Nanobody design against an NMDAR2C subunit sequence

This site posed the problem of gripping a largely nonpolar surface with charges along its edge. Prolines, valines, a methionine and aromatic rings offered surface to bury but few side-chain hydrogen bonds, while a lysine and an arginine offered polar contacts in competition with water. The target was a Pseudomonadota protein annotated as an N-methyl-D-aspartate receptor NMDAR2C subunit, possibly one domain of it, and the binder was a nanobody (VHH). All structures and binding effects below, however plausible, were predicted and not measured.

Target sequence: MSIFEKSWARAWSGLGLQPDANLFEALMAAYAQPQRHYHGLQHLEECLGHFGQVRDLAEHPEEVEIALWFHDAVYDVRGASNERQSADWALRALLSCEASQPTQNRVEQLIMATRHDAAPVDGDERLLVDIDLSILGAAPERFAEYDGQIRAEYSWVPEPVYSMKRKEVLSSFLARPSIYSTPYFRGRFEAQARINLSAAIHP

Starting nanobody: QVQLQESGGGLVQPGGSLRLSCAASGSINSNTIVGWYRQAPGKQREPVAISWTGGRLDYAEPVKGRFTISRDNAQNKVYLQMNSLKPEDTAVYYCWLFDEDKFDVSWGQGTQVTVSS

Predicted starting complex, target first:
Amino acid sequence: MSIFEKSWARAWSGLGLQPDANLFEALMAAYAQPQRHYHGLQHLEECLGHFGQVRDLAEHPEEVEIALWFHDAVYDVRGASNERQSADWALRALLSCEASQPTQNRVEQLIMATRHDAAPVDGDERLLVDIDLSILGAAPERFAEYDGQIRAEYSWVPEPVYSMKRKEVLSSFLARPSIYSTPYFRGRFEAQARINLSAAIHP
Amino acid sequence: QVQLQESGGGLVQPGGSLRLSCAASGSINSNTIVGWYRQAPGKQREPVAISWTGGRLDYAEPVKGRFTISRDNAQNKVYLQMNSLKPEDTAVYYCWLFDEDKFDVSWGQGTQVTVSS
């Protein structure tokens, strides 16, 4: 059984919920879209793998796992509302199998935290955001691959515009007193992330 | 979709000048980045000049001091004044527009500039 099947079954079973029979394949198909160079199945697998290592740190581990599954479910590089639309998909799925309102609210907040435009406010948000940002602290070869994958997703953008906006995004992470909010991710990823980002900004 | 049409290209002697014009079918405003690319025979497209939001202008090293980009947002036009032209400036010149609000790009059809003695 794949990491995807194991994660999916564990998350829904742990909530005592049964999603629509077609949902798993619909999400797998979304992450398999050919235009997704970074934001595809590799990214999802990496997030689920990291979560497997830190599952015991989550207050609501099944909700974090569901949020990871949905956080890039809708992804259009030309769109302005990917996280909102991904959260809406998660809410429809949770509502359809009668998830509690607190579960729906927490999953929504977790997905919206991946916009990375505000500091996460609770422990599960911090953990999920750190997982999503773990790529910044990857080994240099994987970071270079990630960087090329992002360029490929934005291949239609003129190079000067891409370069300037990319530098702005990467600089915003480097400017933070710390990139990661949790001790686990700080200890494991912070130093390498700062090396990777500094090299990308100052080649 | 914004359509872009370049004009003003042609044949010119080294040391001469040309003014390229680019007419846009849609709005150019304070949230629009505009620029020029060129493609010489057998080479990849390369950036030439950029007019950023907020008024900042950038130029490729080979054209600094010789080329000037400008824009007329009221008339939806972009210009490239090319002075002291050299044979290595021979290329097809393309204007482009990036709309920050729509997060979208438009390219022109290109206009040929040939600098020949």
């Amino acid at each position: 059984m794949s990491i995807f099947e194991k994660s999916w079954a564990r998350a829904w079973s742990g909530l005592g919920l049964q999603p629509d029979a077609n949902l798993f394949e619909a999400l797998m198909a979304a992450y398999a879209q050919p235009q997704r160079h970074y934001h595809g199945l590799q990214h999802l697998e990496e997030c689920l793998g990291h979560f497997g290592q830190v599952r015991d740190l989550a207050e609501h581990p099944e909700e974090v796992e569901i949020a990871l599954w949905f956080h890039d479910a809708v992804y259009d590089v030309r769109g302005a509302s990917n996280e909102r639309q991904s959260a809406d998909w998660a809410l429809r799925a949770l509502l359809s199998c009668e998830a509690s309102q607190p579960t729906q609210n927490r999953v929504e907040q977790l997905i919206m935290a991946t916009r990375h435009d505000a500091a996460p406010v609770d422990g599960d948000e911090r953990l999920l955001v750190d997982i999503d940002l773990s790529i910044l602290g990857a080994a240099p070869e994987r970071f270079a691959e990630y960087d090329g994958q992002i360029r490929a997703e934005y291949s239609w953008v003129p190079e000067p515009v891409y370069s300037m906006k990319r530098k702005e995004v990467l600089s915003s992470f480097l400017a933070r007193p710390s990139i990661y909010s949790t001790p686990y991710f700080r200890g494991r990823f912070e130093a390498q992330a700062r090396i990777n980002l500094s090299a990308a900004i100052h080649p | 979709q914004v359509q872009l049409q370049e004009s003003g290209g042609g044949l010119v002697q080294p040391g001469g000048s040309l003014r390229l014009s680019c007419a846009a079918s849609g709005s150019i405003n304070s949230n629009t980045i505009v620029g020029w690319y060129r493609q010489a025979p057998g080479k990849q497209r390369e950036p030439v000049a950029i007019s950023w939001t907020g008024g900042r202008l950038d130029y490729a090293e080979p054209v600094k001091g010789r080329f000037t980009i400008s824009r007329d947002n009221a008339q939806n036009k972009v210009y490239l004044q090319m002075n002291s032209l050299k044979p290595e400036d021979t290329a097809v010149y393309y204007c482009w527009l990036f709309d920050e609000d729509k997060f979208d790009v438009s390219w022109g059809q290109g206009t040929q500039v040939t600098v020949s003695s």

Numbering runs sequentially along each chain and follows no antibody scheme. In the starting model, target P160 lay against binder P47, I50 and W52, and target V161 against binder I33, W52, W96 and F98. CDR3 also covered target Y154, W156, V157 and P158. Binder E100 and D104 formed salt bridges with target K165 and R78, respectively, and binder Y37 hydrogen-bonded to the backbone of target E159.

Variant 1. F98D gave a large predicted loss against the starting design, which was kept. This CDR3 phenylalanine had rested on target V157 and V161, and with aspartate the complex could not be modelled reliably. A carboxylate beside two valines would probably give up its water without finding a polar partner.

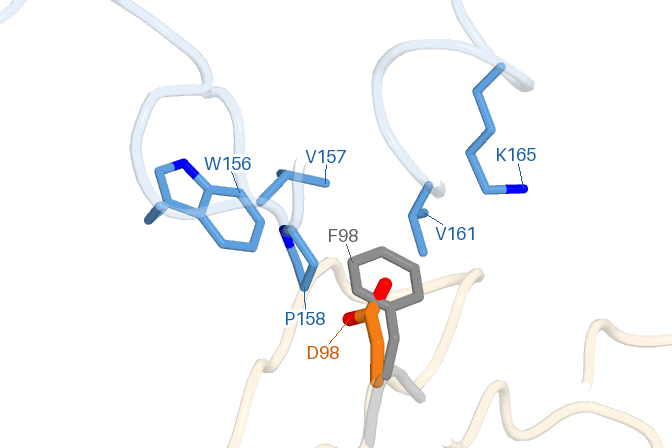
F98D near target W156, V157, P158, V161 and K165, with the variant laid onto the earlier pose and the old side chain gray, the new one orange and target residues blue. Each close-up shows one of several predicted models, with close polar atoms joined by dashes; the discussion ignores those that don't recur across predictions.

Variant 2. I50Q with V105F was predicted to bind far worse, and both were dropped. I50 in CDR2 had contacted target P160, and V105 in CDR3 had contacted target W156 and P158. No dependable binding arrangement emerged. A polar amide against proline or an oversized ring at 105 could have been responsible, but the pair could not be separated.

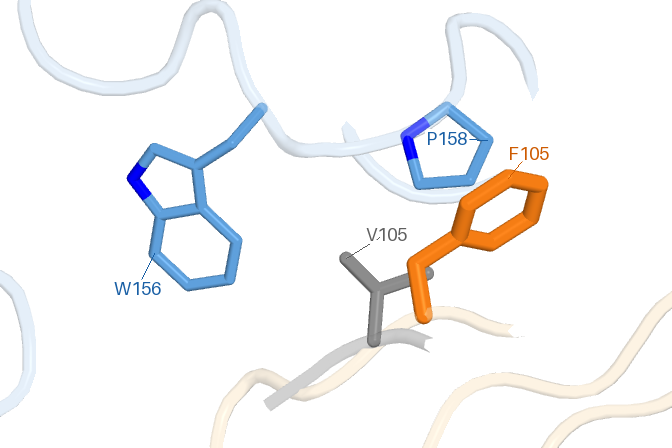
V105F beside target W156 and P158.

Variant 3. F103E underperformed badly in silico and was discarded. The CDR3 ring had lain against target Y154 and W156, whereas the glutamate variant had no trustworthy placement. The nearby positive charges evidently did not compensate for losing an aromatic face.

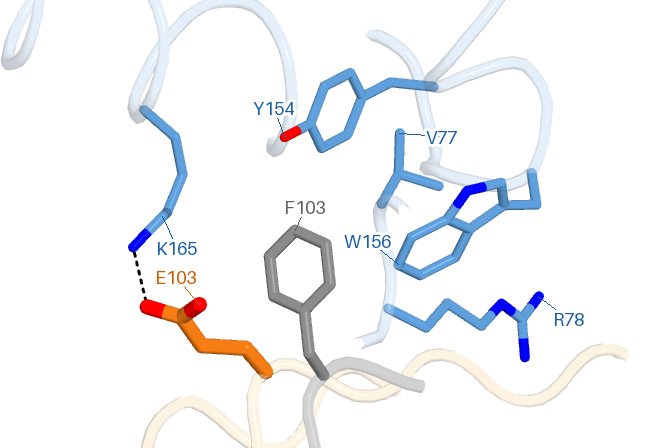
F103E among target R78, Y154, W156 and K165.

Variant 4. R56Q was predicted to diminish binding sharply, so the starting design remained the best design so far. This CDR2 arginine had only grazed target M164, yet with glutamine the position of the binder became uncertain. So marginal a contact did not explain the result.

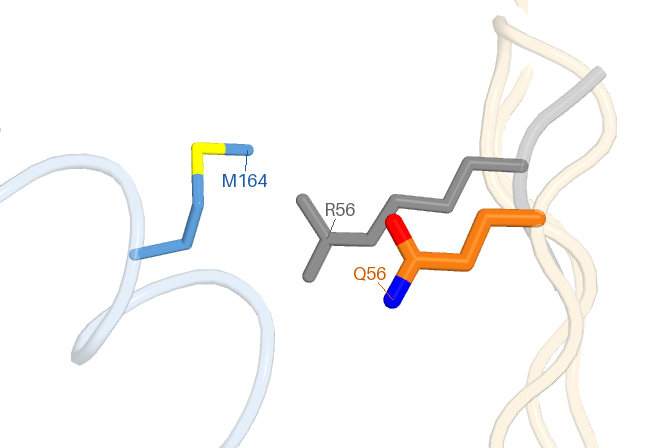
R56Q near target M164.

Variant 5. I50V with F103W produced a predicted gain, and both were carried forward. The shorter V50 still met target P160. At 103, phenylalanine had touched target Y154 and W156, while tryptophan touched W156 and K165. The broader indole may have suited the hydrocarbon stretch of the lysine, although neither substitution could be credited alone.

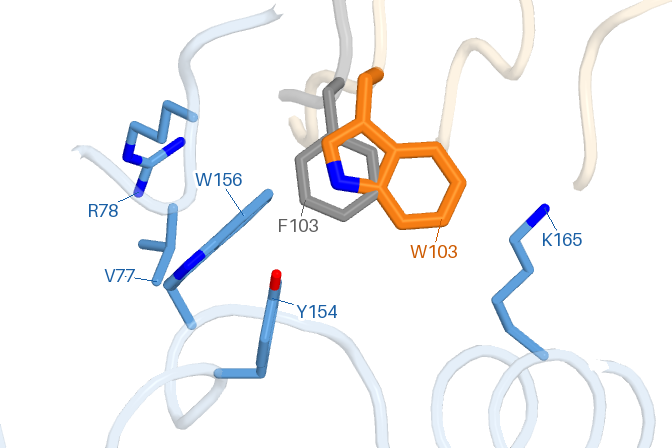
F103W among target R78, Y154, W156 and K165.

Variant 6. V50N with D104E was predicted to bind worse than variant 5 and was not kept. N50 still lay against target P160, but presented an amide to a ring that cannot donate a hydrogen bond. In CDR3, the longer E104 lost the salt bridge that aspartate had made with target R78. Either change might have contributed.

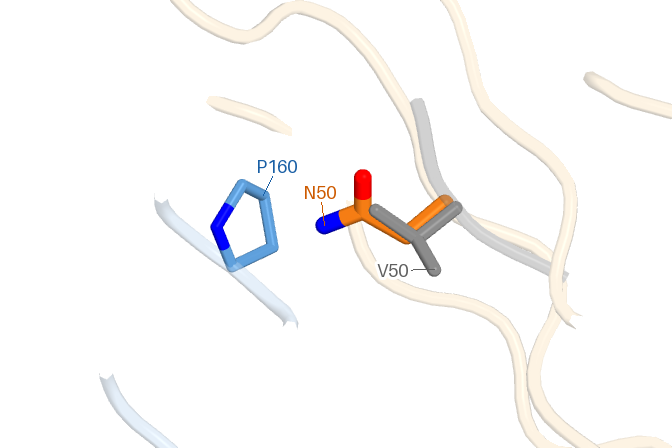
V50N beside target P160.

Variant 7. D104L left predicted binding essentially unchanged, and D104 was retained. Leucine gave up the salt bridge to target R78 and found no lasting contact in its place. The ion pair therefore seemed to contribute little, as is common for charges exposed to water. This made N50 the likelier cause of the loss in variant 6, though glutamate at 104 was not tested alone.

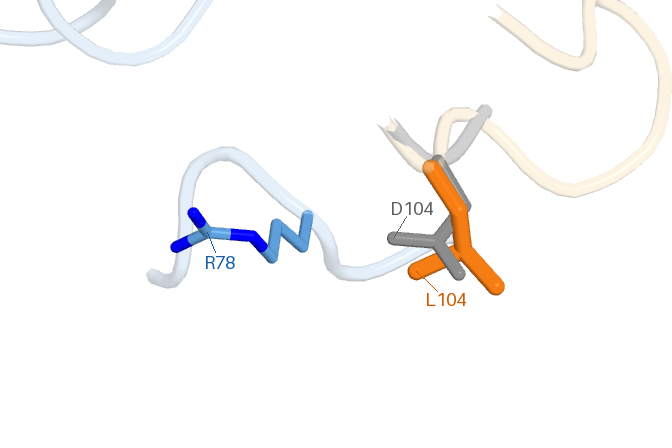
D104L near target R78.

Variant 8. W52F outperformed variant 5 in silico and became the best design so far. The CDR2 tryptophan had spanned target P160, V161 and M164, whereas phenylalanine kept only P160 and M164. The smaller ring may have seated more comfortably on the helix, since added contact could not account for the result.

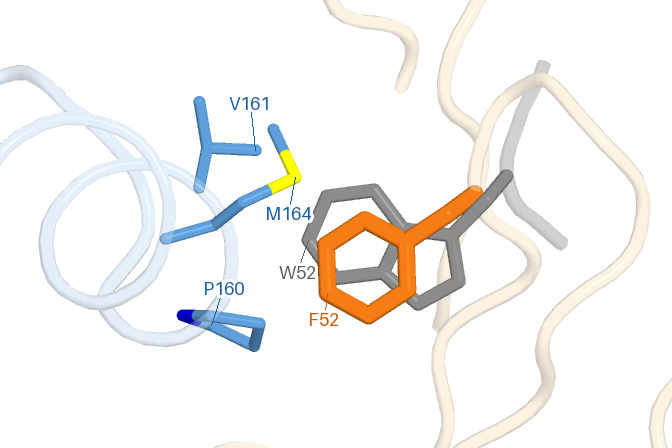
W52F beside target P160, V161 and M164.

Variant 9. K102S was predicted to boost binding further and was adopted. The CDR3 lysine had made no persistent contact, and serine merely brushed target R78. The larger changes were nearby: binder F98 reached target K165, while binder W103 gained contact with target V157 and a backbone hydrogen bond to target W156. Removing a long cation near the target's arginine and lysine may have let the loop settle closer.

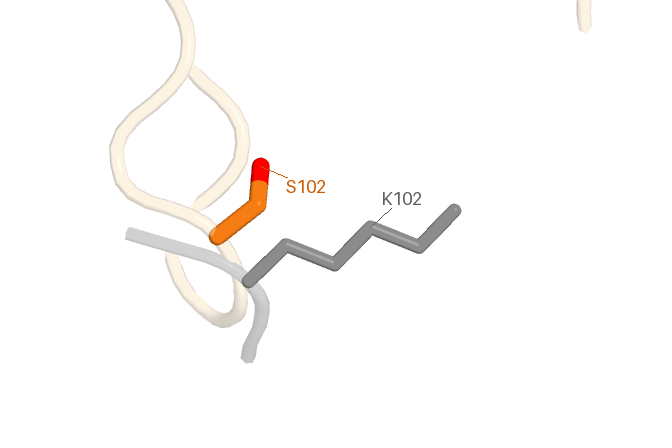
K102S, with no target residue close enough to be drawn.

Variant 10. W103Y brought a predicted loss relative to variant 9, and tryptophan stayed. W103 had by then been touching target Y154, W156, V157 and K165. Tyrosine preserved the backbone hydrogen bond and the contacts with W156 and K165, but not those with Y154 and V157. A single ring was apparently too small to span this patch.

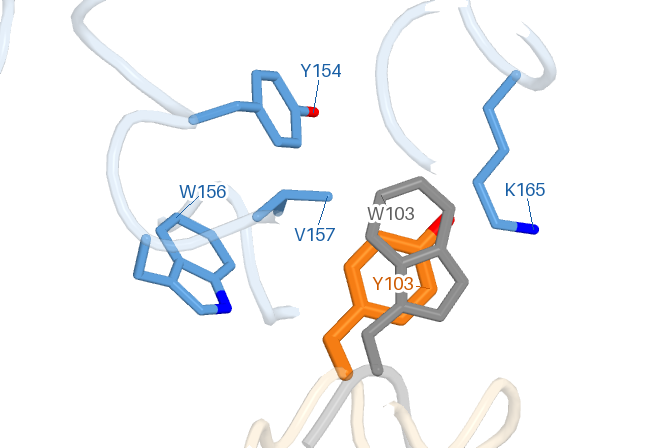
W103Y among target Y154, W156, V157 and K165.

Variant 11. I33L with S102Q was predicted to bind much worse, and neither was kept. In CDR1, L33 added target M164 to the original V161 contact, while Q102 lost the faint touch on target R78. Binder F98 traded target K165 for W156. Binder W103 lost target V157 and its backbone hydrogen bond to W156, bonding instead to the backbone of target V77. The contacts gained in variant 9 were thus undone, suggesting a displaced CDR3, though either substitution could have moved it.

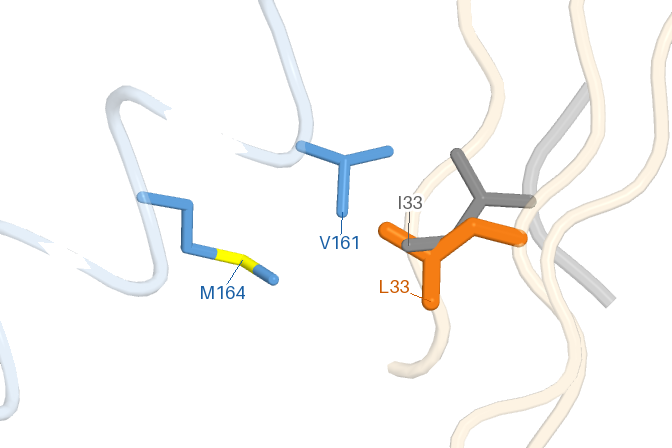
I33L beside target V161 and M164.

Variant 12. W96I with D104I gave a large predicted loss and was set aside. W96 in CDR3 had bridged target P158 and V161, but isoleucine reached only P158, and I104 lost the R78 salt bridge. Binder I33, F52 and R56 picked up target K165, V161 and M164, respectively, while binder W103 came away from W156 and V157. Since leucine had been tolerated at 104, loss of the indole was the likelier cause, although this was not isolated.

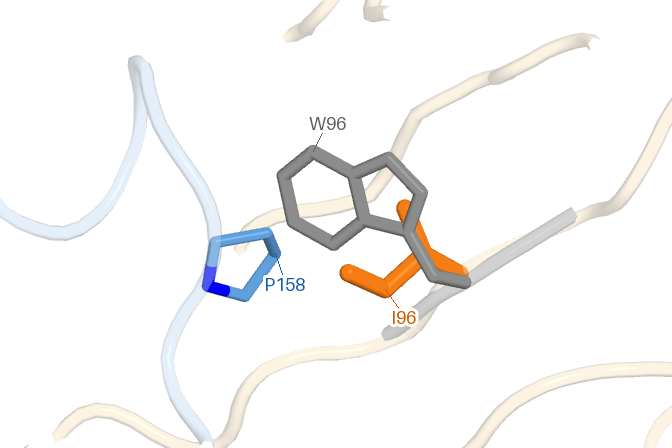
W96I beside target P158, with the old binder laid onto the new pose.

Variant 13. V50I with W103F underperformed severely in silico, leaving variant 9 in place. No credible complex was obtained to replace the contact of V50 with target P160 or those of W103 with the patch around target W156. This reversal of variant 5 supported the value of that pair. It also restored residues that had been compatible with the starting model, so their effect may have depended on F52 and S102.

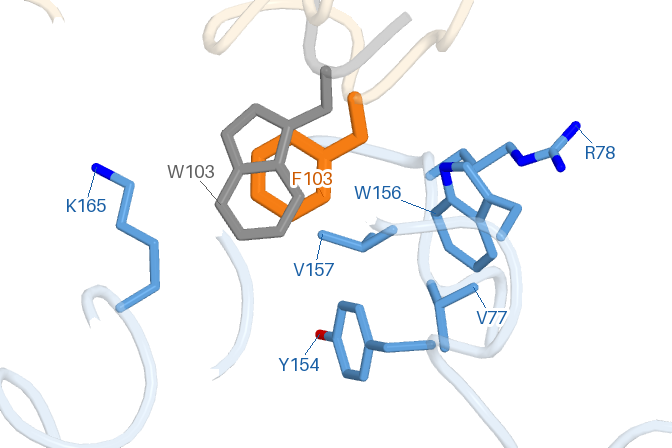
W103F among target R78, Y154, W156, V157 and K165.

Variant 14. V105L was predicted to diminish binding and was not adopted. Like valine, leucine touched target W156 and P158. However, binder F98 lost target V157 and K165, and binder W103 lost its backbone hydrogen bond to W156. The extra bulk probably nudged the loop out of position.

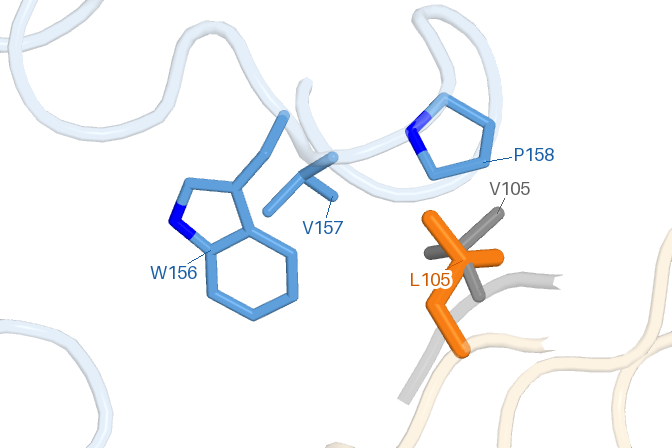
V105L beside target W156, V157 and P158.

Variant 15. V105I was also predicted to bind worse, so valine remained. Isoleucine kept the contacts with target W156 and P158, but binder F98 lost target K165 and binder D104 lost its salt bridge. Because isoleucine shares the beta branching of valine, size seemed the likelier problem with both replacements.

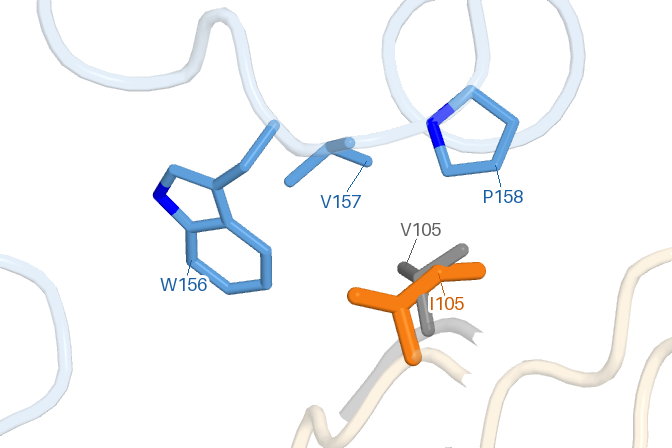
V105I beside target W156, V157 and P158.

Variant 16. F52Y performed about as well in silico as the best design so far, and phenylalanine was retained. Tyrosine kept the contacts with target P160 and M164 and added a hydrogen bond to the P160 backbone. That bond may only have repaid the cost of removing water from the hydroxyl.

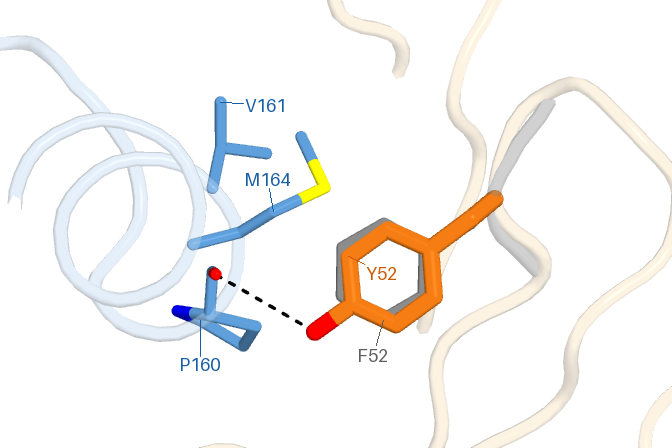
F52Y beside target P160, V161 and M164.

The best design overall was variant 9, carrying I50V, W52F, K102S and F103W. It was predicted to bind far better than the starting nanobody, and its interface was modelled with confidence.

Final nanobody: QVQLQESGGGLVQPGGSLRLSCAASGSINSNTIVGWYRQAPGKQREPVAVSFTGGRLDYAEPVKGRFTISRDNAQNKVYLQMNSLKPEDTAVYYCWLFDEDSWDVSWGQGTQVTVSS

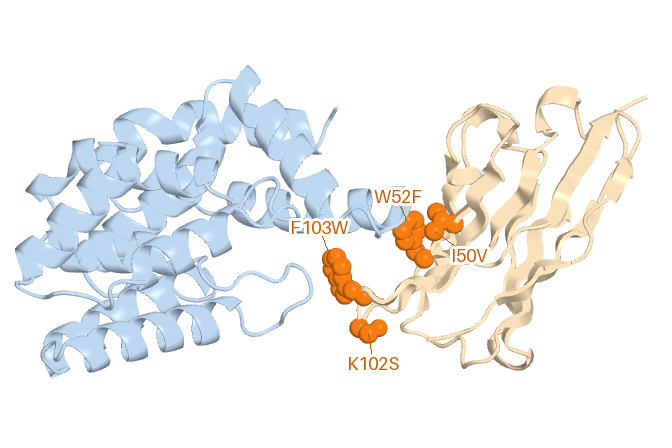
The final complex, with the target pale blue, the binder pale orange and side chains that differ from the start as orange spheres.

For this target, the predictions favored closely fitted nonpolar side chains over the stretch from Y154 to K165. The binder's aromatic core was F98 against target V157, V161 and K165, W103 across the patch around target W156, and probably W96 over target P158 and V161. Around it, the preferred residues were modest in size: valine at 105, phenylalanine or tyrosine at 52, and serine at 102. Valine at 50 and isoleucine at 33 belonged to the best design, but those positions were only changed in pairs.

The predictions argued against acids at 98 or 103, a smaller ring at 103, extra bulk at 105 and, less certainly, polar amides at 50. They also favored keeping R56, for reasons the contacts did not reveal. The D104 salt bridge appeared dispensable, while the polar contacts of Y37 and E100 went untested. An added contact or hydrogen bond did not by itself improve predicted binding, and substitutions that disturbed the seating of F98 and W103 consistently fared worse.